# Nanobody mutations at the interface with a HicA toxin

The target is a bacterial addiction module toxin of the HicA family.

Target sequence: MPKIPGVNPEQAVKALEKVGFRMIRQGKHIIMSDGIIRLTLPRHNPINAFTRGAIARDAGLSPEEFKKLL

Starting nanobody, numbered sequentially along the chain: EVQLVESGGRLVRTGGSLRLSCAASGRDVSDFKIGWFRQAPGKEREVVAAIQWRGGLTWHADFVKGRFTISRDNAKNTVYLQMNSLKPEDTAVYYCAARRIYTSDPGRKLYWGQGTQVTVSS

Backbone model:
């Protein structure tokens, strides 16, 4: 389990924008799309390591690739 | 800048299996993400699975997990969708689409194939 401080939703959004995602809806959750898939991100802060891993996997990124984008 | 041609769609029985192919041609496909979509008559087009060409990391929609698997063959510049345990609800035209991952272009253009029909009989 990686020992990384929590990531806030804004950091996650910026990281995903670097690989082609854009926010398409913002409400209870943040919805992003890269034109192929859609991701749901939590709005609450911080995003825990388990949820960060799920986001990276769903975006098609290894944990290492996602970490480098933060 | 990339062209996509789908193949492999046909009539199969419920419970059967089928493999679709998406042949990509063009320069430098390594920076592309490729997805399989489907569209049943009267329904909206929906994403089924996607793969990032570099690294081969995959994503599958929840409604196909455990049944469909996306994969790639770098030597053939081809992406596959292996479909197992097919159901009548899987009947649709299947499309592949591609986009370049690292781009500042505001439009982030998608390149679409022409589609291949999959029909699952009961």
């Amino acid at each position: 389990m990686p020992k990384i401080p929590g990531v806030n939703p804004e950091q996650a959004v910026k990281a995903l924008e670097k690989v082609g995602f854009r926010m398409i809806r913002q409400g209870k959750h943040i919805i992003m799309s890269d034109g192929i898939i859609r991701l749901t991100l939590p709005r609450h802060n911080p995003i825990n390591a388990f949820t960060r891993g799920a986001i990276a996997r769903d975006a098609g990124l290894s944990p290492e690739e996602f970490k480098k984008l933060l | 800048e990339v062209q996509l041609v789908e193949s492999g769609g046909r009539l199969v029985r419920t419970g059967g299996s089928l493999r679709l192919s998406c042949a990509a041609s063009g320069r430098d496909v390594s920076d592309f993400k490729i997805g399989w979509f489907r569209q049943a008559p009267g329904k909206e087009r929906e994403v089924v699975a996607a793969i990032q060409w570099r690294g081969g990391l995959t994503w599958h929609a929840d409604f196909v997990k455990g049944r469909f698997t996306i994969s790639r063959d770098n030597a053939k510049n081809t992406v596959y969708l292996q479909m197992n345990s097919l159901k009548p609800e899987d009947t649709a035209v299947y499309y592949c689409a591609a986009r370049r991952i690292y781009t500042s272009d505001p439009g982030r253009k998608l390149y679409w194939g022409q589609g291949t029909q999959v029909t699952v009989s009961s």

All structures and all gains or losses in binding come from computation, and none has been checked by experiment.

## CDR1, CDR3 and the target's Asp34–Ile36 loop

K33I+I101Y is predicted to weaken binding relative to the starting design, which remains the current lead. Binder Lys33, in CDR1, forms a salt bridge with target Asp34, lies against Ile36 and hydrogen-bonds to the backbone of Ala59. Binder Ile101, in CDR3, rests on target Val19. Isoleucine cannot reproduce the lysine's polar contacts, a plausible cost, but the variant has no reliable model and the mutations cannot be judged separately.

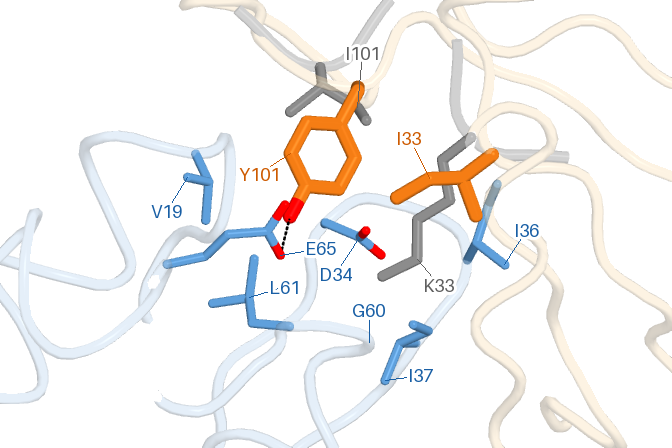
K33I+I101Y, with old side chains in gray, new ones in orange and target residues, including Val19, Asp34 and Ile36, in blue. These views use one predicted model apiece and draw its polar contacts as dashes; the description keeps to bonds found in a majority of the models.

The calculation disfavors G35R+L110H. The binder's Gly35, in CDR1, only grazes target Ile36, while Leu110 in CDR3 covers the target's Gly35 and Ile36. Polar bulk may suit this nonpolar spot poorly, although the new contacts cannot be placed with confidence.

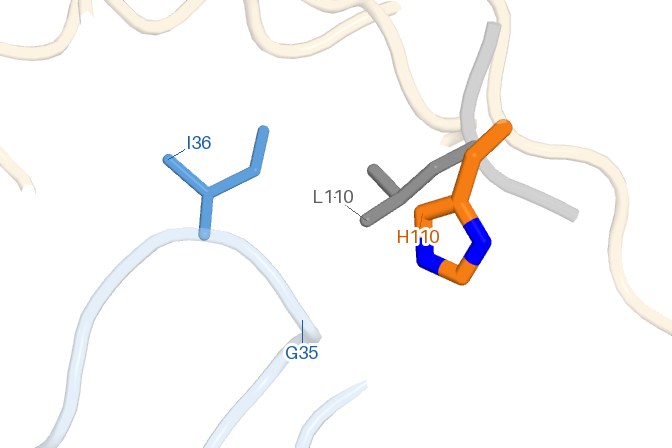
L110H overlaid on the earlier pose, with target Gly35 and Ile36.

Y102Q+L110H is also predicted to weaken binding. Here the histidine is paired with loss of the CDR3 aromatic ring that lies on target Val19. Both mutations put more polar groups where hydrophobic packing was, which may explain the result, but the bound arrangement is uncertain.

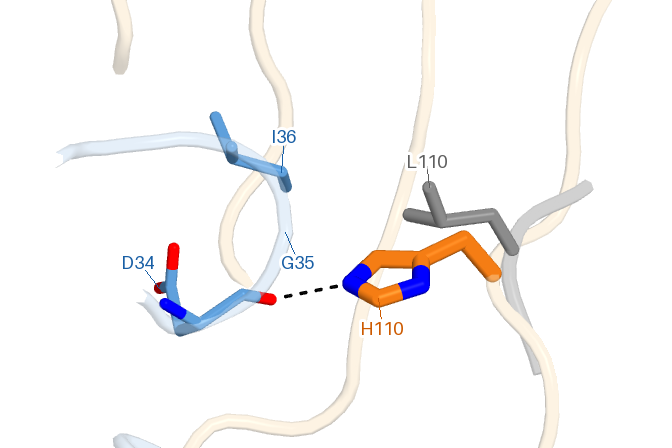
L110H beside target Asp34, Gly35 and Ile36.

P106D leaves predicted binding essentially unchanged and is not kept. Binder Pro106, in CDR3, just brushes target Arg22. An aspartate could in principle pair with that arginine, but in the model it makes no lasting contact with the target.

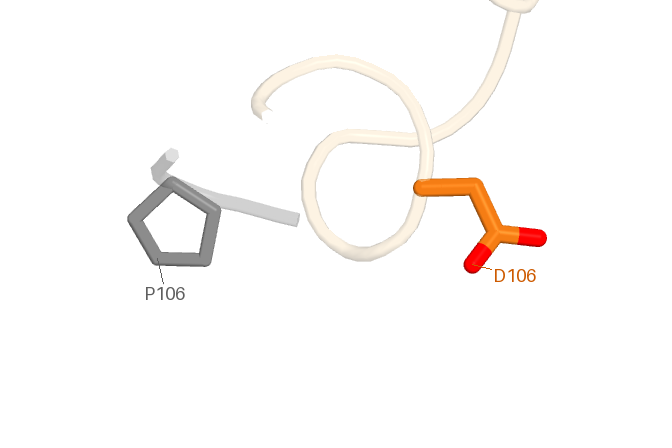
P106D, with the earlier binder overlaid on the new pose and no target residue near enough to draw.

T58I+A97G is disfavored by the calculation. Binder Thr58, in CDR2, has no persistent target contact, and Ala97, at the base of CDR3, only skims target Ile36. These sparse contacts do not explain the loss, and the variant gives no dependable model.

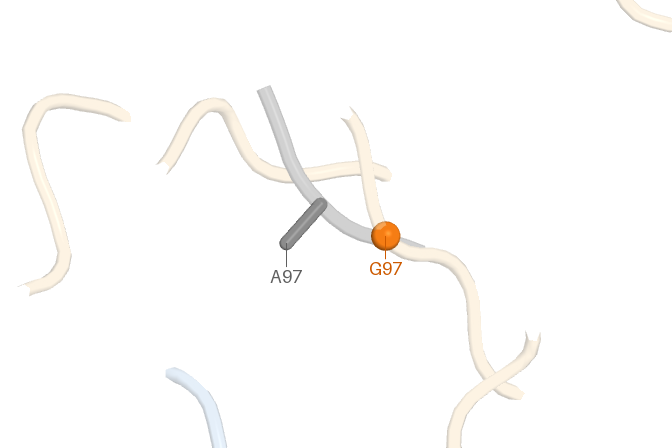
A97G, with no target residue near enough to draw.

## CDR2 and its neighbors, from target Ile36 to Glu65

L57I+I101V is predicted to strengthen binding and becomes the current lead. In CDR2, Leu57 contacts target Gly60 and Leu61, whereas Ile57 also reaches target Arg57 and Ser62. In CDR3, the smaller Val101 keeps the contact with target Val19. The broader packing suggests that isoleucine's branching fits this stretch better, though neither mutation is tested alone.

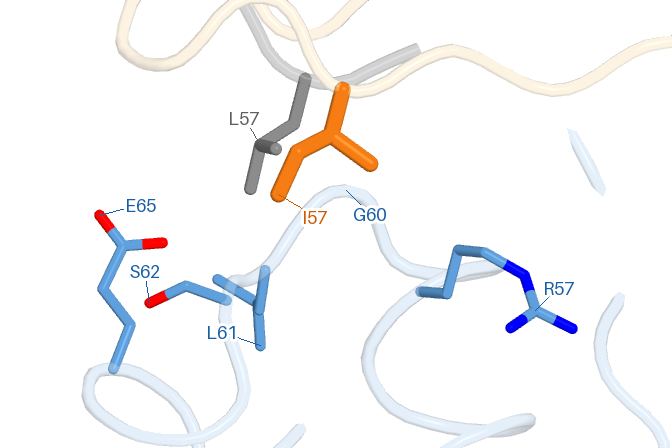
L57I with target Arg57, Gly60, Leu61, Ser62 and Glu65.

G35V+V101W is strongly disfavored by the calculation. It adds a branched side chain at binder position 35, next to target Ile36, and puts a large indole where Val101 meets target Val19. Crowding at either site is possible, but there is no trustworthy structure to show it.

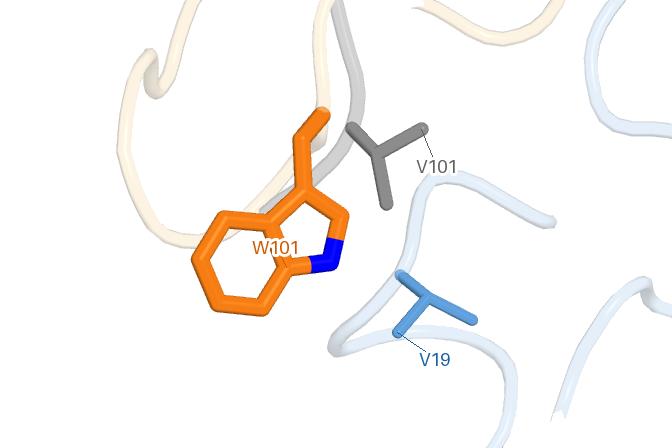
V101W overlaid on the earlier pose, with target Val19.

A50V is predicted to weaken binding sharply. Binder Ala50, in CDR2, lightly touches target Ile36 and Ile37. The valine's placement is unresolved, but so large a penalty from this mutation alone suggests that there is little room beyond a methyl group.

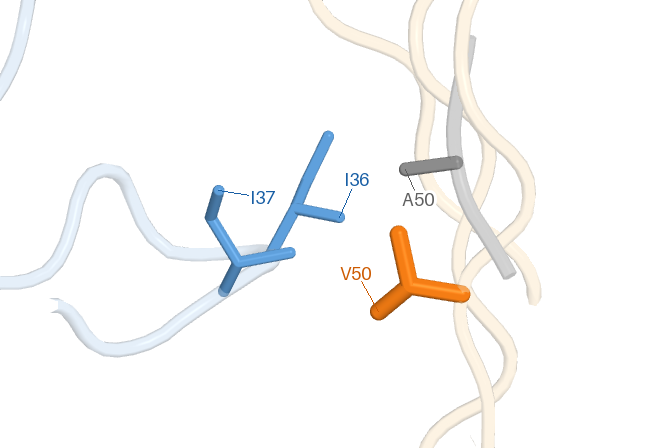
A50V beside target Ile36 and Ile37.

With G35I+I57S, predicted binding is much weaker. Serine lacks the hydrocarbon surface that binder Ile57 lays along target Arg57 and Gly60 to Ser62, while isoleucine at binder position 35 adds bulk near target Ile36. Either lost packing or crowding could be responsible, since no convincing bound model emerges.

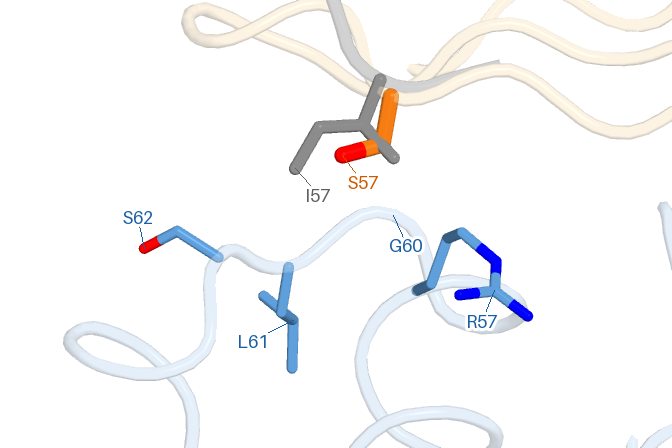
I57S overlaid on the earlier pose, with target Arg57, Gly60, Leu61 and Ser62.

The calculation heavily disfavors K33L+I57Y. Leucine removes the amino group through which binder Lys33 engages target Asp34 and the Ala59 backbone. Tyrosine brings a broad ring to the site beside target Gly60 and Leu61, where it may not fit. The new geometry is uncertain, but the result is consistent with a need for the lysine's polar contacts.

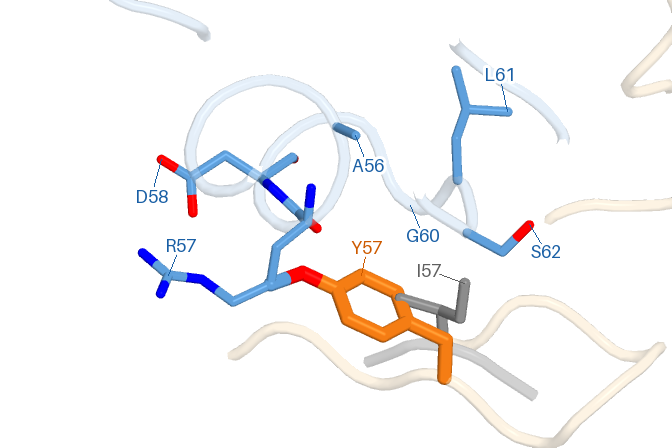
I57Y with target residues including Arg57, Asp58, Gly60 and Leu61.

G55N is strongly favored by the calculation and joins the current lead. Binder Gly55, in CDR2, makes no steady contact, whereas Asn55 hydrogen-bonds to target Glu65 and the backbone of Gly60. Its short amide appears well placed to use these polar groups. CDR3 adjusts too: Thr103 gains a backbone-to-backbone hydrogen bond with target Gly20, while Arg99 loses its packing against that glycine and Val101 its packing against target Val19. The new hydrogen bonds presumably outweigh those losses.

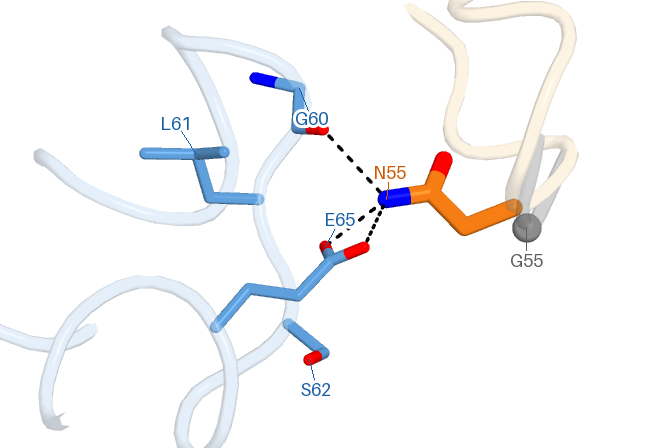
G55N with target Gly60, Leu61, Ser62 and Glu65.

## The basic residues around target Asp34

A97R+R99M is predicted to weaken binding. In CDR3, Arg99 lies against target Asp34 and hydrogen-bonds to its backbone. Methionine keeps the packing but has no side-chain donor for the bond. The new Arg97 bonds to the backbone of target Gly35, which apparently does not compensate or brings a cost of its own.

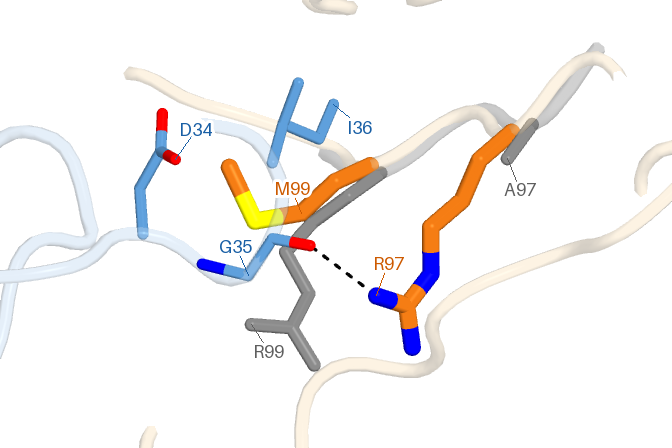
A97R+R99M with target Asp34, Gly35 and Ile36.

K33R+I57L is disfavored by a wide margin in the calculation. Binder Arg33 retains the lysine's contacts with target Asp34, Ile36 and Ala59, and additionally touches Ile37. Returning binder position 57 to leucine keeps target Gly60 and Leu61 in reach but gives up Ser62. These modest differences do not readily account for the size of the drop.

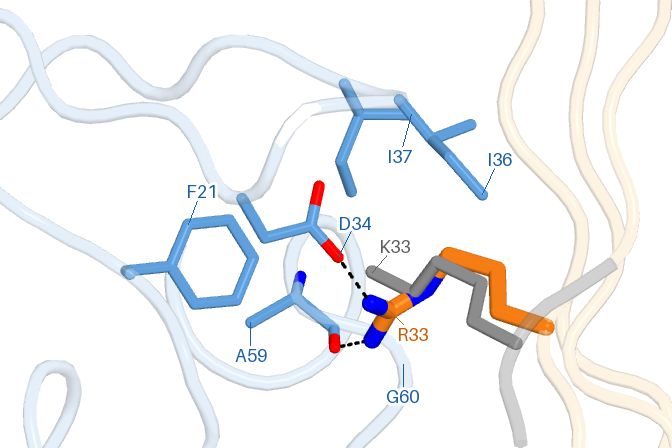
K33R in the double variant, with target residues including Asp34, Ile36, Ile37 and Ala59.

K33R alone is predicted to weaken binding greatly, so the arginine is enough to cause a large loss. The salt bridge to target Asp34, the packing against Ile36 and the bond to the Ala59 backbone all survive. Elsewhere, binder Leu110 gains contact with target Gly35, and binder Thr103 loses its backbone bond to target Gly20. The larger charged group may shift how the nanobody sits, so conserving charge is no guarantee of conserving fit.

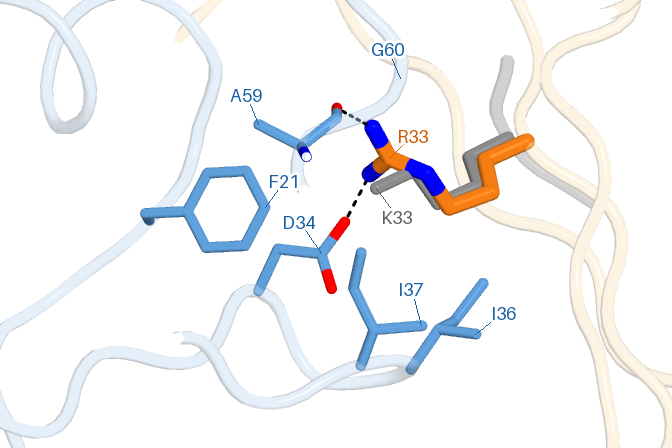
K33R with target residues including Phe21, Asp34, Ile36 and Ala59.

The calculation strongly disfavors R99Y+P106Y. In the current lead, Arg99 bonds to the backbone of target Asp34, and Pro106 now sits against target Gly20. Aromatic rings at these CDR3 positions could break that bond or reshape the loop, but the complex is too uncertain to say which.

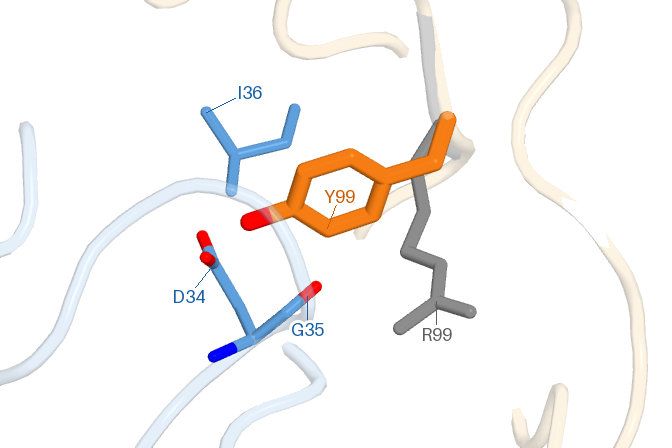
R99Y overlaid on the earlier pose, with target Asp34, Gly35 and Ile36.

## CDR2 and CDR3 at target Glu65 and Gly20

Q52R+K109P is predicted to strengthen binding, and both mutations enter the current lead. In CDR2, Gln52 simply rests on target Gly60. Arg52 keeps that contact, hydrogen-bonds to the same residue's backbone and forms a salt bridge with target Glu65, while binder Asn55 gives up its bond to that glutamate.

In CDR3, Arg99 gains packing and a hydrogen bond to the backbone of target Gly20, Val101 returns to target Val19, and Thr103 loses its backbone bonds to target Lys18 and Gly20. The new charge pair is an appealing explanation for the gain. Binder position 109 has no steady target contact before or after, but proline could contribute by stiffening the loop.

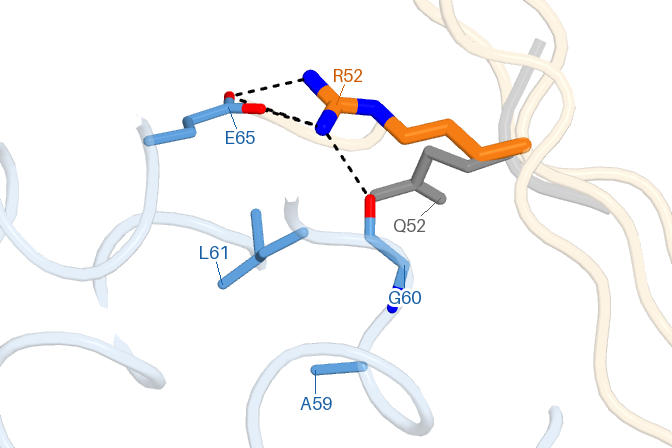
Q52R with target Ala59, Gly60, Leu61 and Glu65.

For I57Q+Y102V, the prediction is much weaker binding. Binder Ile57 lies against target Arg57, Gly60 and Leu61, while binder Tyr102 by now spans target Val19 and Leu69 and hydrogen-bonds to Glu65. Glutamine makes a packing position polar, and valine has neither the tyrosine's reach nor its hydroxyl. Both are plausible costs, though the variant cannot be positioned reliably.

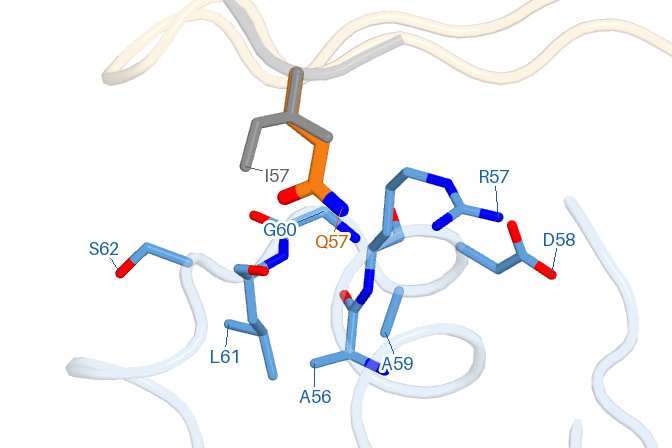
I57Q overlaid on the earlier pose, with target Ala56 through Ser62.

R99S is strongly disfavored by the calculation. Binder Arg99 hydrogen-bonds to the backbones of target Gly20 and Asp34 and packs against both, as well as Ile36. Serine retains only the Ile36 contact, suggesting that the arginine's length and multiple donors are what let it bridge these target loops.

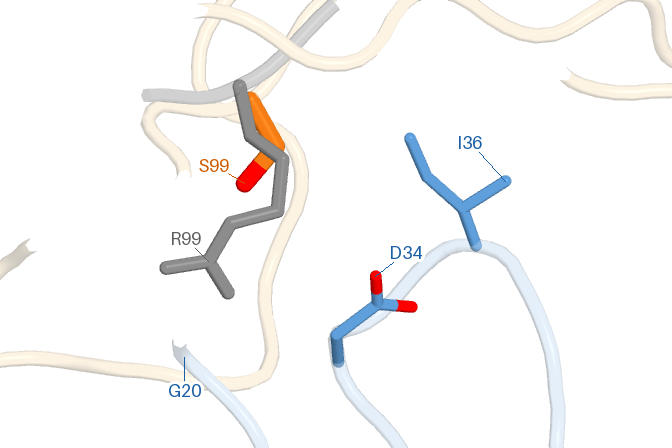
R99S with target Gly20, Asp34 and Ile36.

## The whole interface

The best design carries Q52R+G55N+L57I+I101V+K109P. It is predicted to bind much more strongly than the starting nanobody, and its interface is modelled with moderate confidence.

Final sequence: EVQLVESGGRLVRTGGSLRLSCAASGRDVSDFKIGWFRQAPGKEREVVAAIRWRNGITWHADFVKGRFTISRDNAKNTVYLQMNSLKPEDTAVYYCAARRVYTSDPGRPLYWGQGTQVTVSS

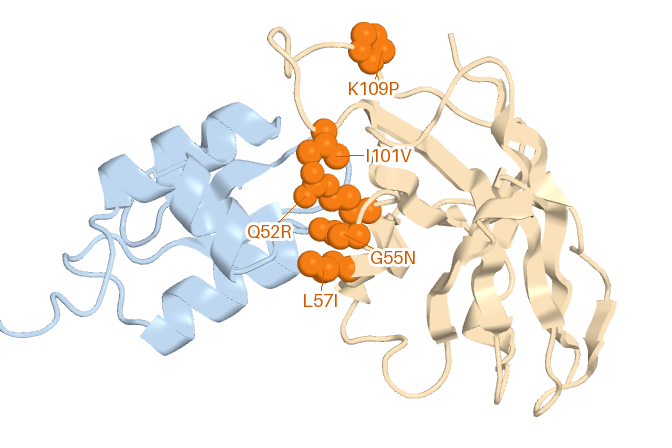
The final complex, with the target in pale blue, the binder in pale orange and side chains that differ from the start as orange spheres.

The predictions favor a binder that surrounds target Ile36 with nonpolar side chains, here Phe37, Val47 and Leu110, and places specific basic residues nearby. Binder position 33 does best as lysine, paired with target Asp34, and position 99 as arginine, reaching the backbones of target Gly20 and Asp34.

In CDR2, they favor hydrogen-bond donors facing the backbone of target Gly60: Asn55, which has the clearest individual support, and Arg52, which also pairs with target Glu65. Binder Ile57 supplies aliphatic packing alongside them, and the untested Trp59 covers target Ile37 and Asp58. In CDR3, a compact Val101 and an aromatic Tyr102 cover target Val19.

The predictions argue against enlarging binder Ala50, shortening Arg99 or replacing Lys33, even with arginine. On the weaker evidence of paired mutations, they also discourage bulk at binder positions 35 and 101, polar or aromatic residues at 57, histidine at 110 and removal of the Tyr102 ring.